The target was a bacterial cytoplasmic protein, or possibly one domain of it: MFDKRDLVRLANMKMPFGKYSGRVLIDLPEPYLLWFAKQGFPDGELGRLLALTLEMKIEGLEEVIRPLKGFSLDAQA

The starting antibody Fv, numbered sequentially along each chain, was: VH: QVQLVQSGAEVKKPGASVKVSCKAFGYTLTKSLIHWVRQAPGQGLEWVGWIYFYTGKTNYAQKFQGRVTMTRDTSISTAYMELSRLRSDDTAVYYCARSSTENKAMDIWGQGTMVTVSS VL: DIQMTQSPSSVSASVGDRVTIACRASESILNFLNWYQQRPGKAPQLLIYAASNLESGVPSRFSGSGSGTDFTLTINSLQPEDFATYYCQQRGSFQRTFGGGTKLEIK

Folding the sequences together gives this model.
Amino acid sequence: MFDKRDLVRLANMKMPFGKYSGRVLIDLPEPYLLWFAKQGFPDGELGRLLALTLEMKIEGLEEVIRPLKGFSLDAQA
Amino acid sequence: QVQLVQSGAEVKKPGASVKVSCKAFGYTLTKSLIHWVRQAPGQGLEWVGWIYFYTGKTNYAQKFQGRVTMTRDTSISTAYMELSRLRSDDTAVYYCARSSTENKAMDIWGQGTMVTVSS
Amino acid sequence: DIQMTQSPSSVSASVGDRVTIACRASESILNFLNWYQQRPGKAPQLLIYAASNLESGVPSRFSGSGSGTDFTLTINSLQPEDFATYYCQQRGSFQRTFGGGTKLEIK
């Protein structure tokens, strides 16, 4: 089952380093994500979300993510 | 023509393990999901899990977590499902099925492997 | 897990009849629903993917409709080879689930 909060993160969080720095996670190319799968994903939340991004692409579920671009997990006043 | 051919029927005692193979002919499995689906006699279909052939990544149904292991050998285009600590209610026909990369549905199925678990 | 409730569990019909089979998901799965046909003693075969798209080689008397939680499979003008068991299956999550099946029997 998908955690809705993670889906919002995939749609809005940006890659913080590397060849695709600044690109939203769901927009990272599958070959790049497969490279991480072979090398090992980064530790922590980024690695977890990169692995989830790859699974969404393998499952063909990217279309669930794209409408969530621009959404916020926490609105701060 | 794409075919999935499975290993032959197995008879096992409770507590044993079984390993079923699924070999592809006429198709490269590189970026395919291979699903395993079982059917107890007279019952419906039950999803066991999938393996992503390219990386070996697996996703198991929660019911089977801890008892099932899916592997593959890319050199012979073969996927495997091993189920451990067998019990009588594991008696079923076990199917492998390829997920199409385009429509993500199980469009090619193996012929099934009967696994009988009896004392 | 997303539960799939399929109805009816069985139906008796005659050649030439129109039959409708329903499938309901416990939460929205958009159009991520497939239908399979299983003839006695055979492996299942893909019939419809993404709720409404016929797999190659499937006769046009089969049609699928629905989105969200409520889906139907319709068979127009039943033929003898259509007497089989039909399963819906969701892929709206990482866990796949099948409906319980609908057995279509000759009257």

Binding was never measured; all structures and outcomes described here are computational predictions.

## Variant 1

Combining VH Tyr54Gln with VL Phe94Leu lowered predicted affinity relative to the starting design. VH Tyr54 had rested against target Leu34 and Lys38, and VL Phe94, in CDR-L3, among target Phe2, Leu52, Glu55, Met56, Glu59 and Leu61. The variant could not be placed reliably, so lost aromatic packing remained only a plausible explanation.

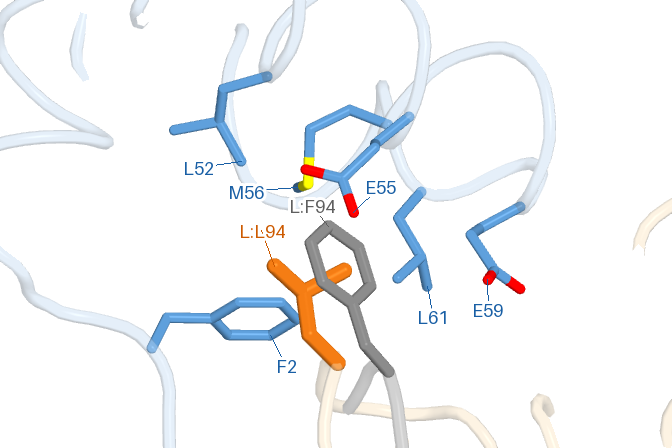
VL Phe94Leu, with the old side chain gray, the new one orange and target residues, including Phe2, Met56 and Leu61, blue. Only one of the repeated predictions is pictured each time, with dashes for its possible hydrogen bonds; the description keeps to bonds found in a majority of the models.

## Variant 2

VH Leu33Ser with VH Lys57Tyr was predicted to be damaging. The original leucine had contacted target Ile58, and the lysine had formed a salt bridge with target Glu55. No dependable binding mode emerged, but the pair removed both hydrophobic surface and a complementary charge.

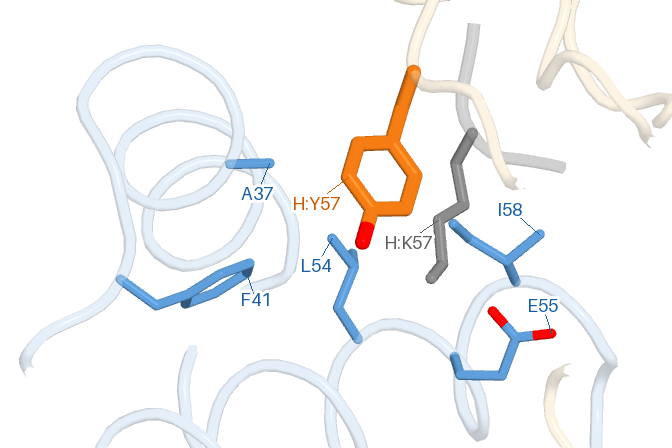
VH Lys57Tyr near target Leu54, Glu55 and Ile58.

## Variant 3

With VH Thr101Lys and VH Lys104Tyr, both in CDR-H3, predicted affinity was higher, and this variant became the incumbent. Whereas the threonine had lacked a stable partner, VH Lys101 formed a salt bridge with target Glu30 and a hydrogen bond to the backbone of target Lys57. VH Tyr104 lay against target Glu59 and Gly60, like its predecessor. The new polar contacts offered an explanation, although either substitution could have contributed.

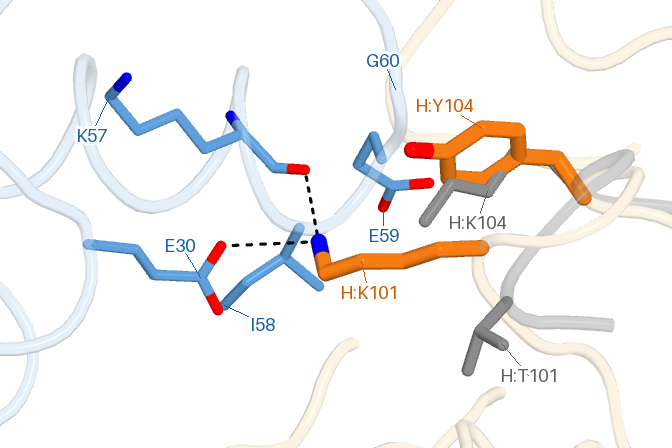
VH Thr101Lys and Lys104Tyr with target Glu30, Lys57, Glu59 and Gly60.

## Variant 4

The CDR-H2 substitution VH Lys57Arg was predicted to be advantageous and was carried forward. The salt bridge to target Glu55 persisted, while packing moved from target Ile58 to Leu54. The longer arginine may have fitted this helical surface better while preserving the charge.

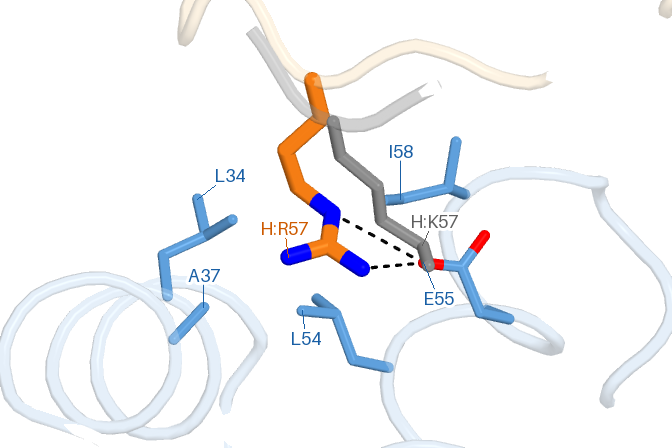
VH Lys57Arg beside target Leu54, Glu55 and Ile58.

## Variant 5

VL Phe32Leu, in CDR-L1, left predicted affinity essentially unchanged and was not retained. The ring had packed against target Leu61 and Val64, whereas leucine only grazed these and Glu63. Elsewhere, VH Tyr52 gained packing with target Glu30 and VH Arg57 lost it with target Leu54. Close packing at VL position 32 therefore seemed dispensable.

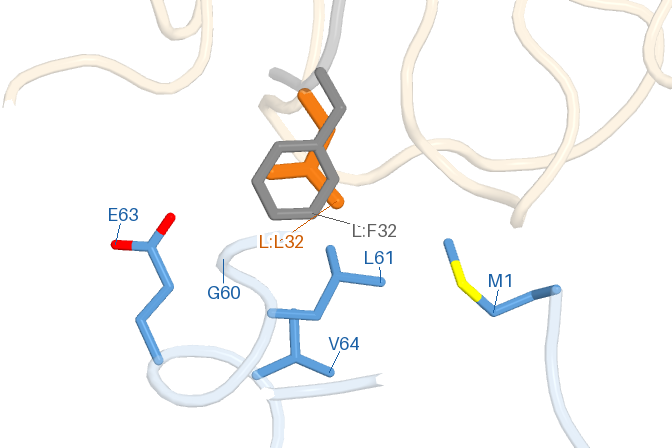
VL Phe32Leu with target Leu61, Glu63 and Val64.

## Variant 6

Predicted affinity was lower with VH Tyr52Trp. Tryptophan kept the contact with target Ile58 and reached Leu34 and Leu54, but gave up the hydrogen bond to target Glu30. VH Tyr54 gained a contact, while VH Thr55 and Arg57 lost packing and VL Arg91 lost its bond to target Gly60. The larger ring apparently could not compensate for the missing hydroxyl and these rearrangements.

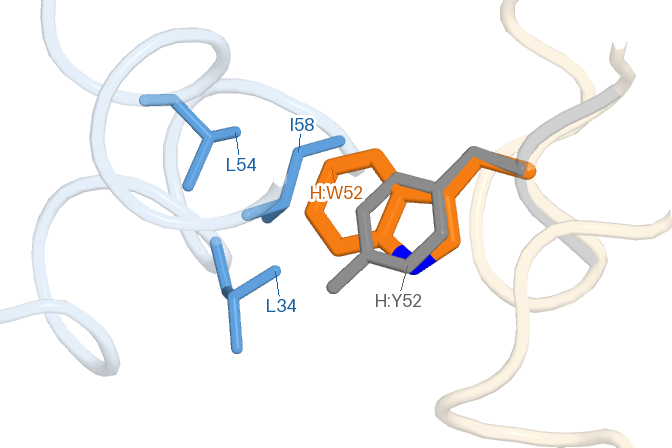
VH Tyr52Trp near target Leu34, Leu54 and Ile58, with the old binder superimposed on the new pose.

## Variant 7

Together, VH Lys101Gly and VL Phe32Leu were predicted to be severely damaging. Glycine forfeited the links to target Glu30 and Lys57, leucine only skimmed target Leu61 and Val64, and VH Thr55 lost contact with target Leu34. Because VL Phe32Leu alone had been tolerated, removal of the lysine was the likelier cause.

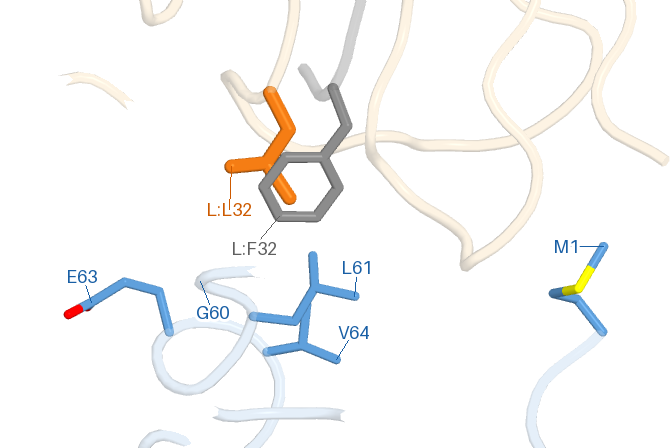
VL Phe32Leu beside target Leu61 and Val64.

## Variant 8

Pairing VH Arg57Tyr with VL Gly92Phe gave lower predicted affinity. Tyrosine exchanged the salt bridge to target Glu55 and packing against Leu54 for a glancing contact with Ile58. Phenylalanine merely brushed target Phe2, as glycine had, along with Leu61 and Val64. As in variant 2, the lost charge was a reasonable suspect, though it was not tested alone.

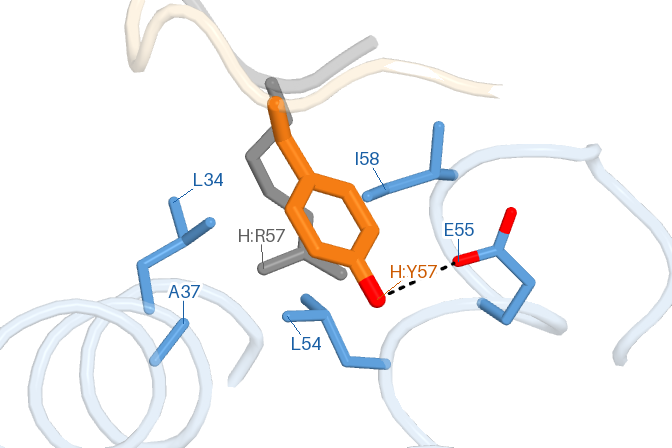
VH Arg57Tyr with target Leu54, Glu55 and Ile58.

## Variant 9

VL Phe32Tyr was predicted to be damaging. Both rings packed against target Leu61 and Val64, so the contacts did not explain the result. A hydroxyl may have been costly beside this nonpolar patch, where leucine had been tolerated.

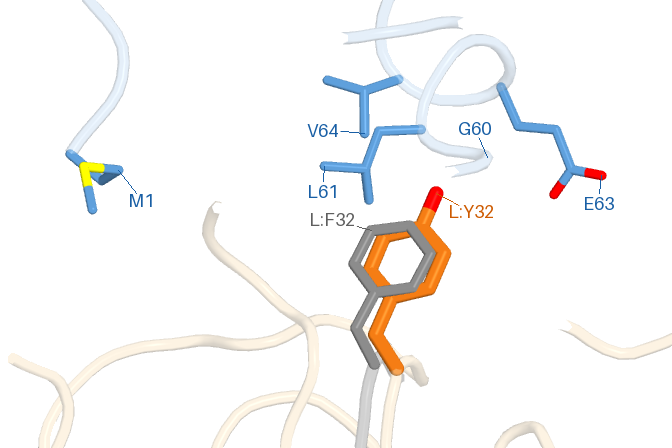
VL Phe32Tyr near target Leu61 and Val64.

## Variant 10

VL Gly92Leu raised predicted affinity and joined the incumbent. Glycine had made only marginal contact with target Phe2, whereas leucine packed against target Met1. An aliphatic side chain here probably extended CDR-L3 onto the hydrophobic start of the target chain.

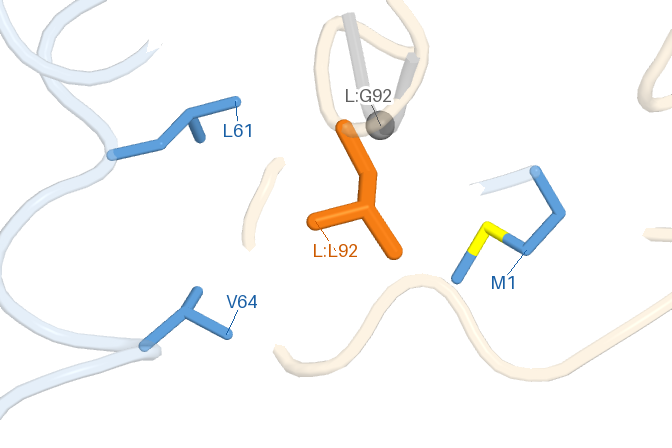
VL Gly92Leu with target Met1, Leu61 and Val64.

## Variant 11

Predicted affinity was far lower when VH Thr55Trp accompanied VL Phe94Tyr. Tryptophan contacted target Ala37, Leu54 and Ile58 instead of Leu34, and VH Arg57 lost its packing with target Leu54. VL Tyr94 retained only faint contact with target Glu55 and Glu59. The largely nonpolar pocket around VL Phe94 may have excluded the hydroxyl, although crowding by tryptophan could also have mattered.

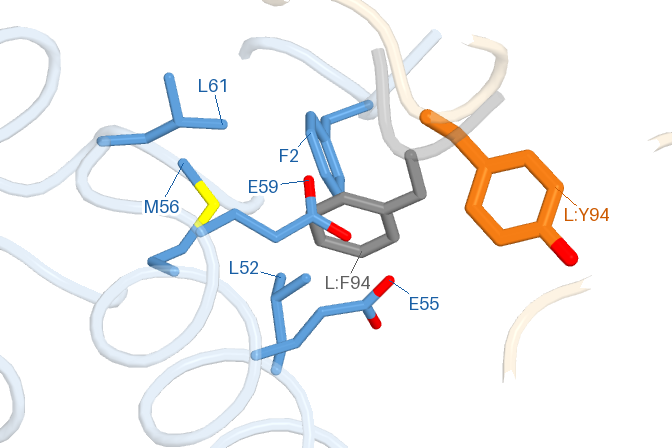
VL Phe94Tyr with target Phe2, Glu55, Met56 and Glu59.

## Variant 12

VH Tyr104Gln plus VL Phe94Leu was predicted to be highly damaging. Glutamine kept contact with target Gly60 but not Glu59, while leucine reached only target Phe2 and Glu59, suggesting an underfilled pocket. VH Lys101 also lost its hydrogen bond to target Lys57.

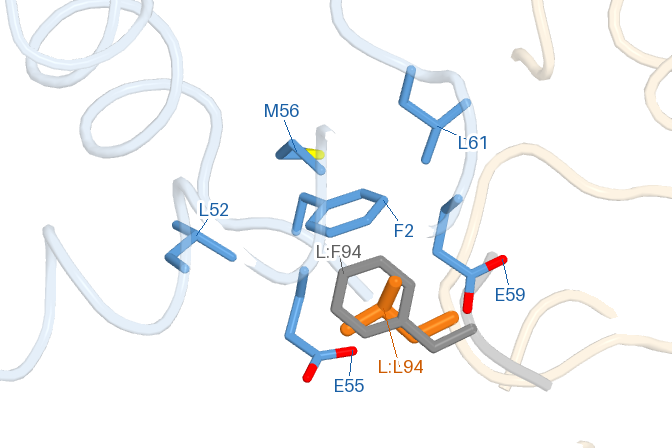
VL Phe94Leu among target Phe2, Leu52, Met56 and Glu59.

## Variant 13

For VH Tyr104His with VL Phe94Leu, predicted affinity was much lower. Histidine preserved the contacts with target Glu59 and Gly60, but leucine again lost those with target Leu52, Glu55, Met56 and Leu61. This strengthened the case for phenylalanine at VL position 94 without isolating its effect.

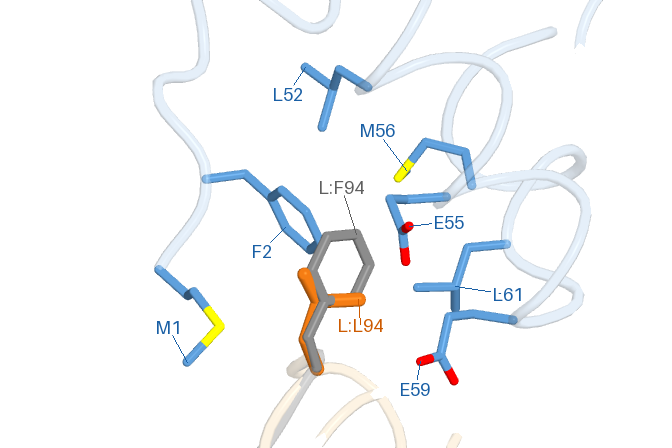
VL Phe94Leu near target Leu52, Glu55, Met56 and Leu61.

## Variant 14

The adjacent substitutions VH Tyr54His and VH Thr55Val were predicted to be advantageous, and both were kept. Both original residues had touched target Leu34; afterwards valine still did, while histidine had no persistent partner. Replacing the threonine hydroxyl with a methyl group may have suited the target leucine, but the contacts did not establish which change helped.

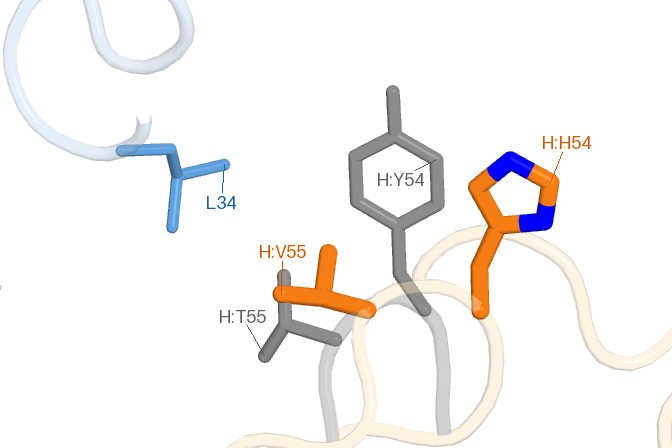
VH Tyr54His and Thr55Val beside target Leu34.

## Variant 15

VH Leu33Phe, in CDR-H1, was predicted to be tolerated, and the incumbent stood. Either side chain packed against target Ile58, although VH Arg57 lost contact with target Leu54 in the variant. Extra hydrophobic bulk appeared to offer no net benefit.

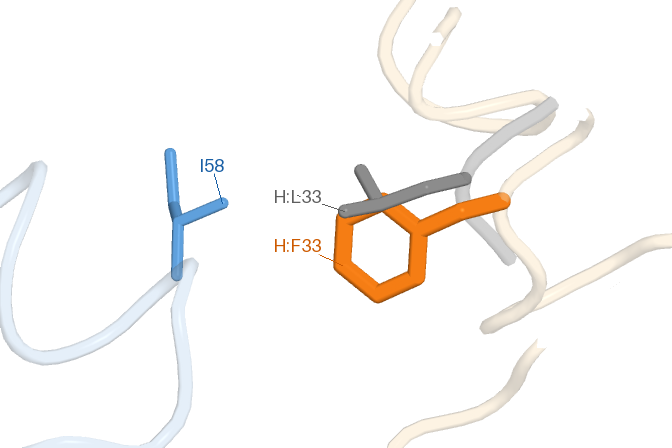
VH Leu33Phe with target Ile58.

## Variant 16

The reversion VH Arg57Lys made little difference to predicted affinity and was not adopted. Lysine maintained the salt bridge to target Glu55 and packing against Leu54, and also reached Ile58. The advantage of arginine in variant 4 thus seemed to depend on the surrounding sequence.

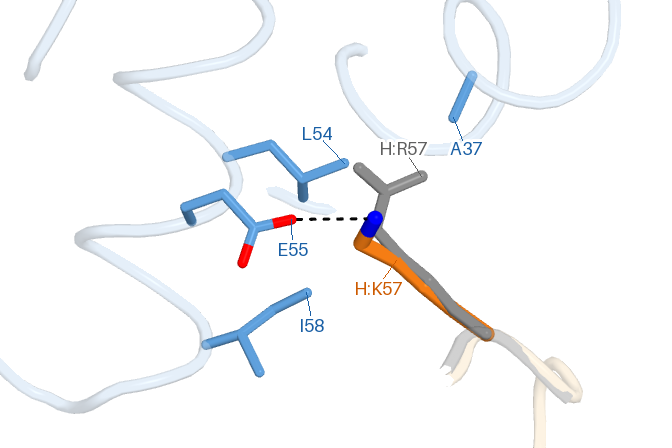
VH Arg57Lys near target Leu54, Glu55 and Ile58.

## Variant 17

Introducing VH Trp50Val and VL Arg91His lowered predicted affinity sharply. Valine lost the tryptophan's packing against target Ile58 and Glu59 and its hydrogen bond to Glu59. Histidine only grazed target Glu59 and Leu61, whereas arginine had bonded to the backbone of Glu59 and Gly60. The binder shifted, and VH Tyr52, Val55 and Arg57 lost contacts, suggesting that one or both replaced residues had anchored it.

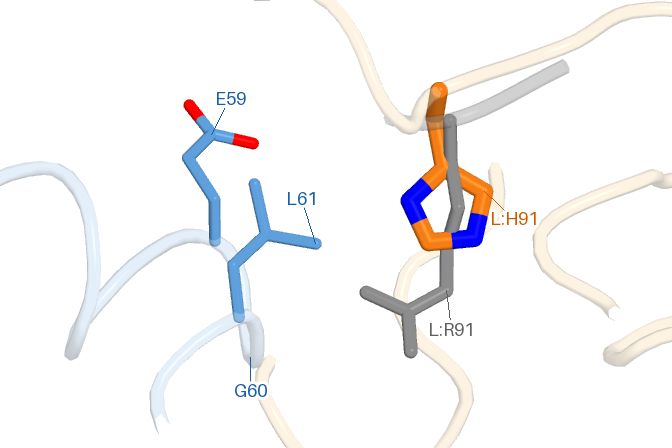
VL Arg91His with target Glu59, Gly60 and Leu61.

## Variant 18

VL Leu30Val with VL Arg91Thr was predicted to be strongly damaging. The leucine had scarcely reached target Val64, whereas the arginine had hydrogen-bonded to the backbone of target Glu59 and Gly60. Threonine was probably too short to do likewise, but no reliable complex was obtained to check this.

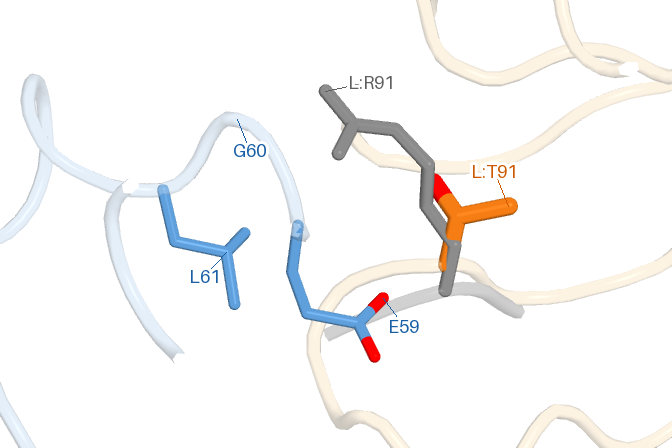
VL Arg91Thr near target Glu59, Gly60 and Leu61, with the variant superimposed on the incumbent's pose.

## The resulting design

The best design was variant 14, whose predicted affinity was far higher than that of the starting Fv: VH: QVQLVQSGAEVKKPGASVKVSCKAFGYTLTKSLIHWVRQAPGQGLEWVGWIYFHVGRTNYAQKFQGRVTMTRDTSISTAYMELSRLRSDDTAVYYCARSSKENYAMDIWGQGTMVTVSS VL: DIQMTQSPSSVSASVGDRVTIACRASESILNFLNWYQQRPGKAPQLLIYAASNLESGVPSRFSGSGSGTDFTLTINSLQPEDFATYYCQQRLSFQRTFGGGTKLEIK

It carried VH Tyr54His, Thr55Val, Lys57Arg, Thr101Lys and Lys104Tyr, together with VL Gly92Leu. In its confidently modelled interface, VL Leu92 lay against target Phe2 and Leu61, while VL Glu27 contacted target Met1.

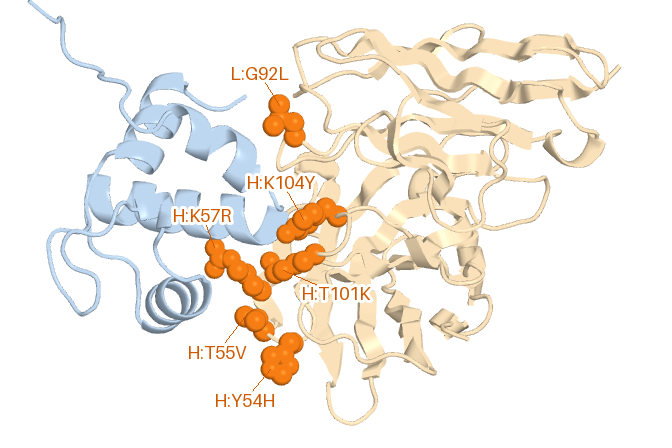
The whole final complex, with the target pale blue, the binder pale orange and side chains differing from the start as orange spheres.

Overall, the predictions favored positive charges and hydrogen-bond donors facing the target's acidic helical residues. VH Lys101 and Tyr52 engaged target Glu30, and arginine or lysine at VH position 57 paired with target Glu55. VH Trp50 and VL Arg96 held target Glu59, while VL Arg91 bonded to the backbone there and at Gly60, and VH Tyr104 covered both residues.

At the nonpolar surfaces, they favored VL Phe94 in the pocket lined by target Phe2, Leu52, Met56 and Leu61, with VL Leu92 alongside. VH Val55, introduced with His54, met target Leu34, and leucine or phenylalanine served at VH position 33 and VL position 32. The predictions argued against tryptophan at VH position 52 and tyrosine at VL position 32. On the less direct evidence of paired substitutions, they also argued against removing the charge at VH position 57 or 101 and against replacing VH Trp50, VL Arg91 or VL Phe94.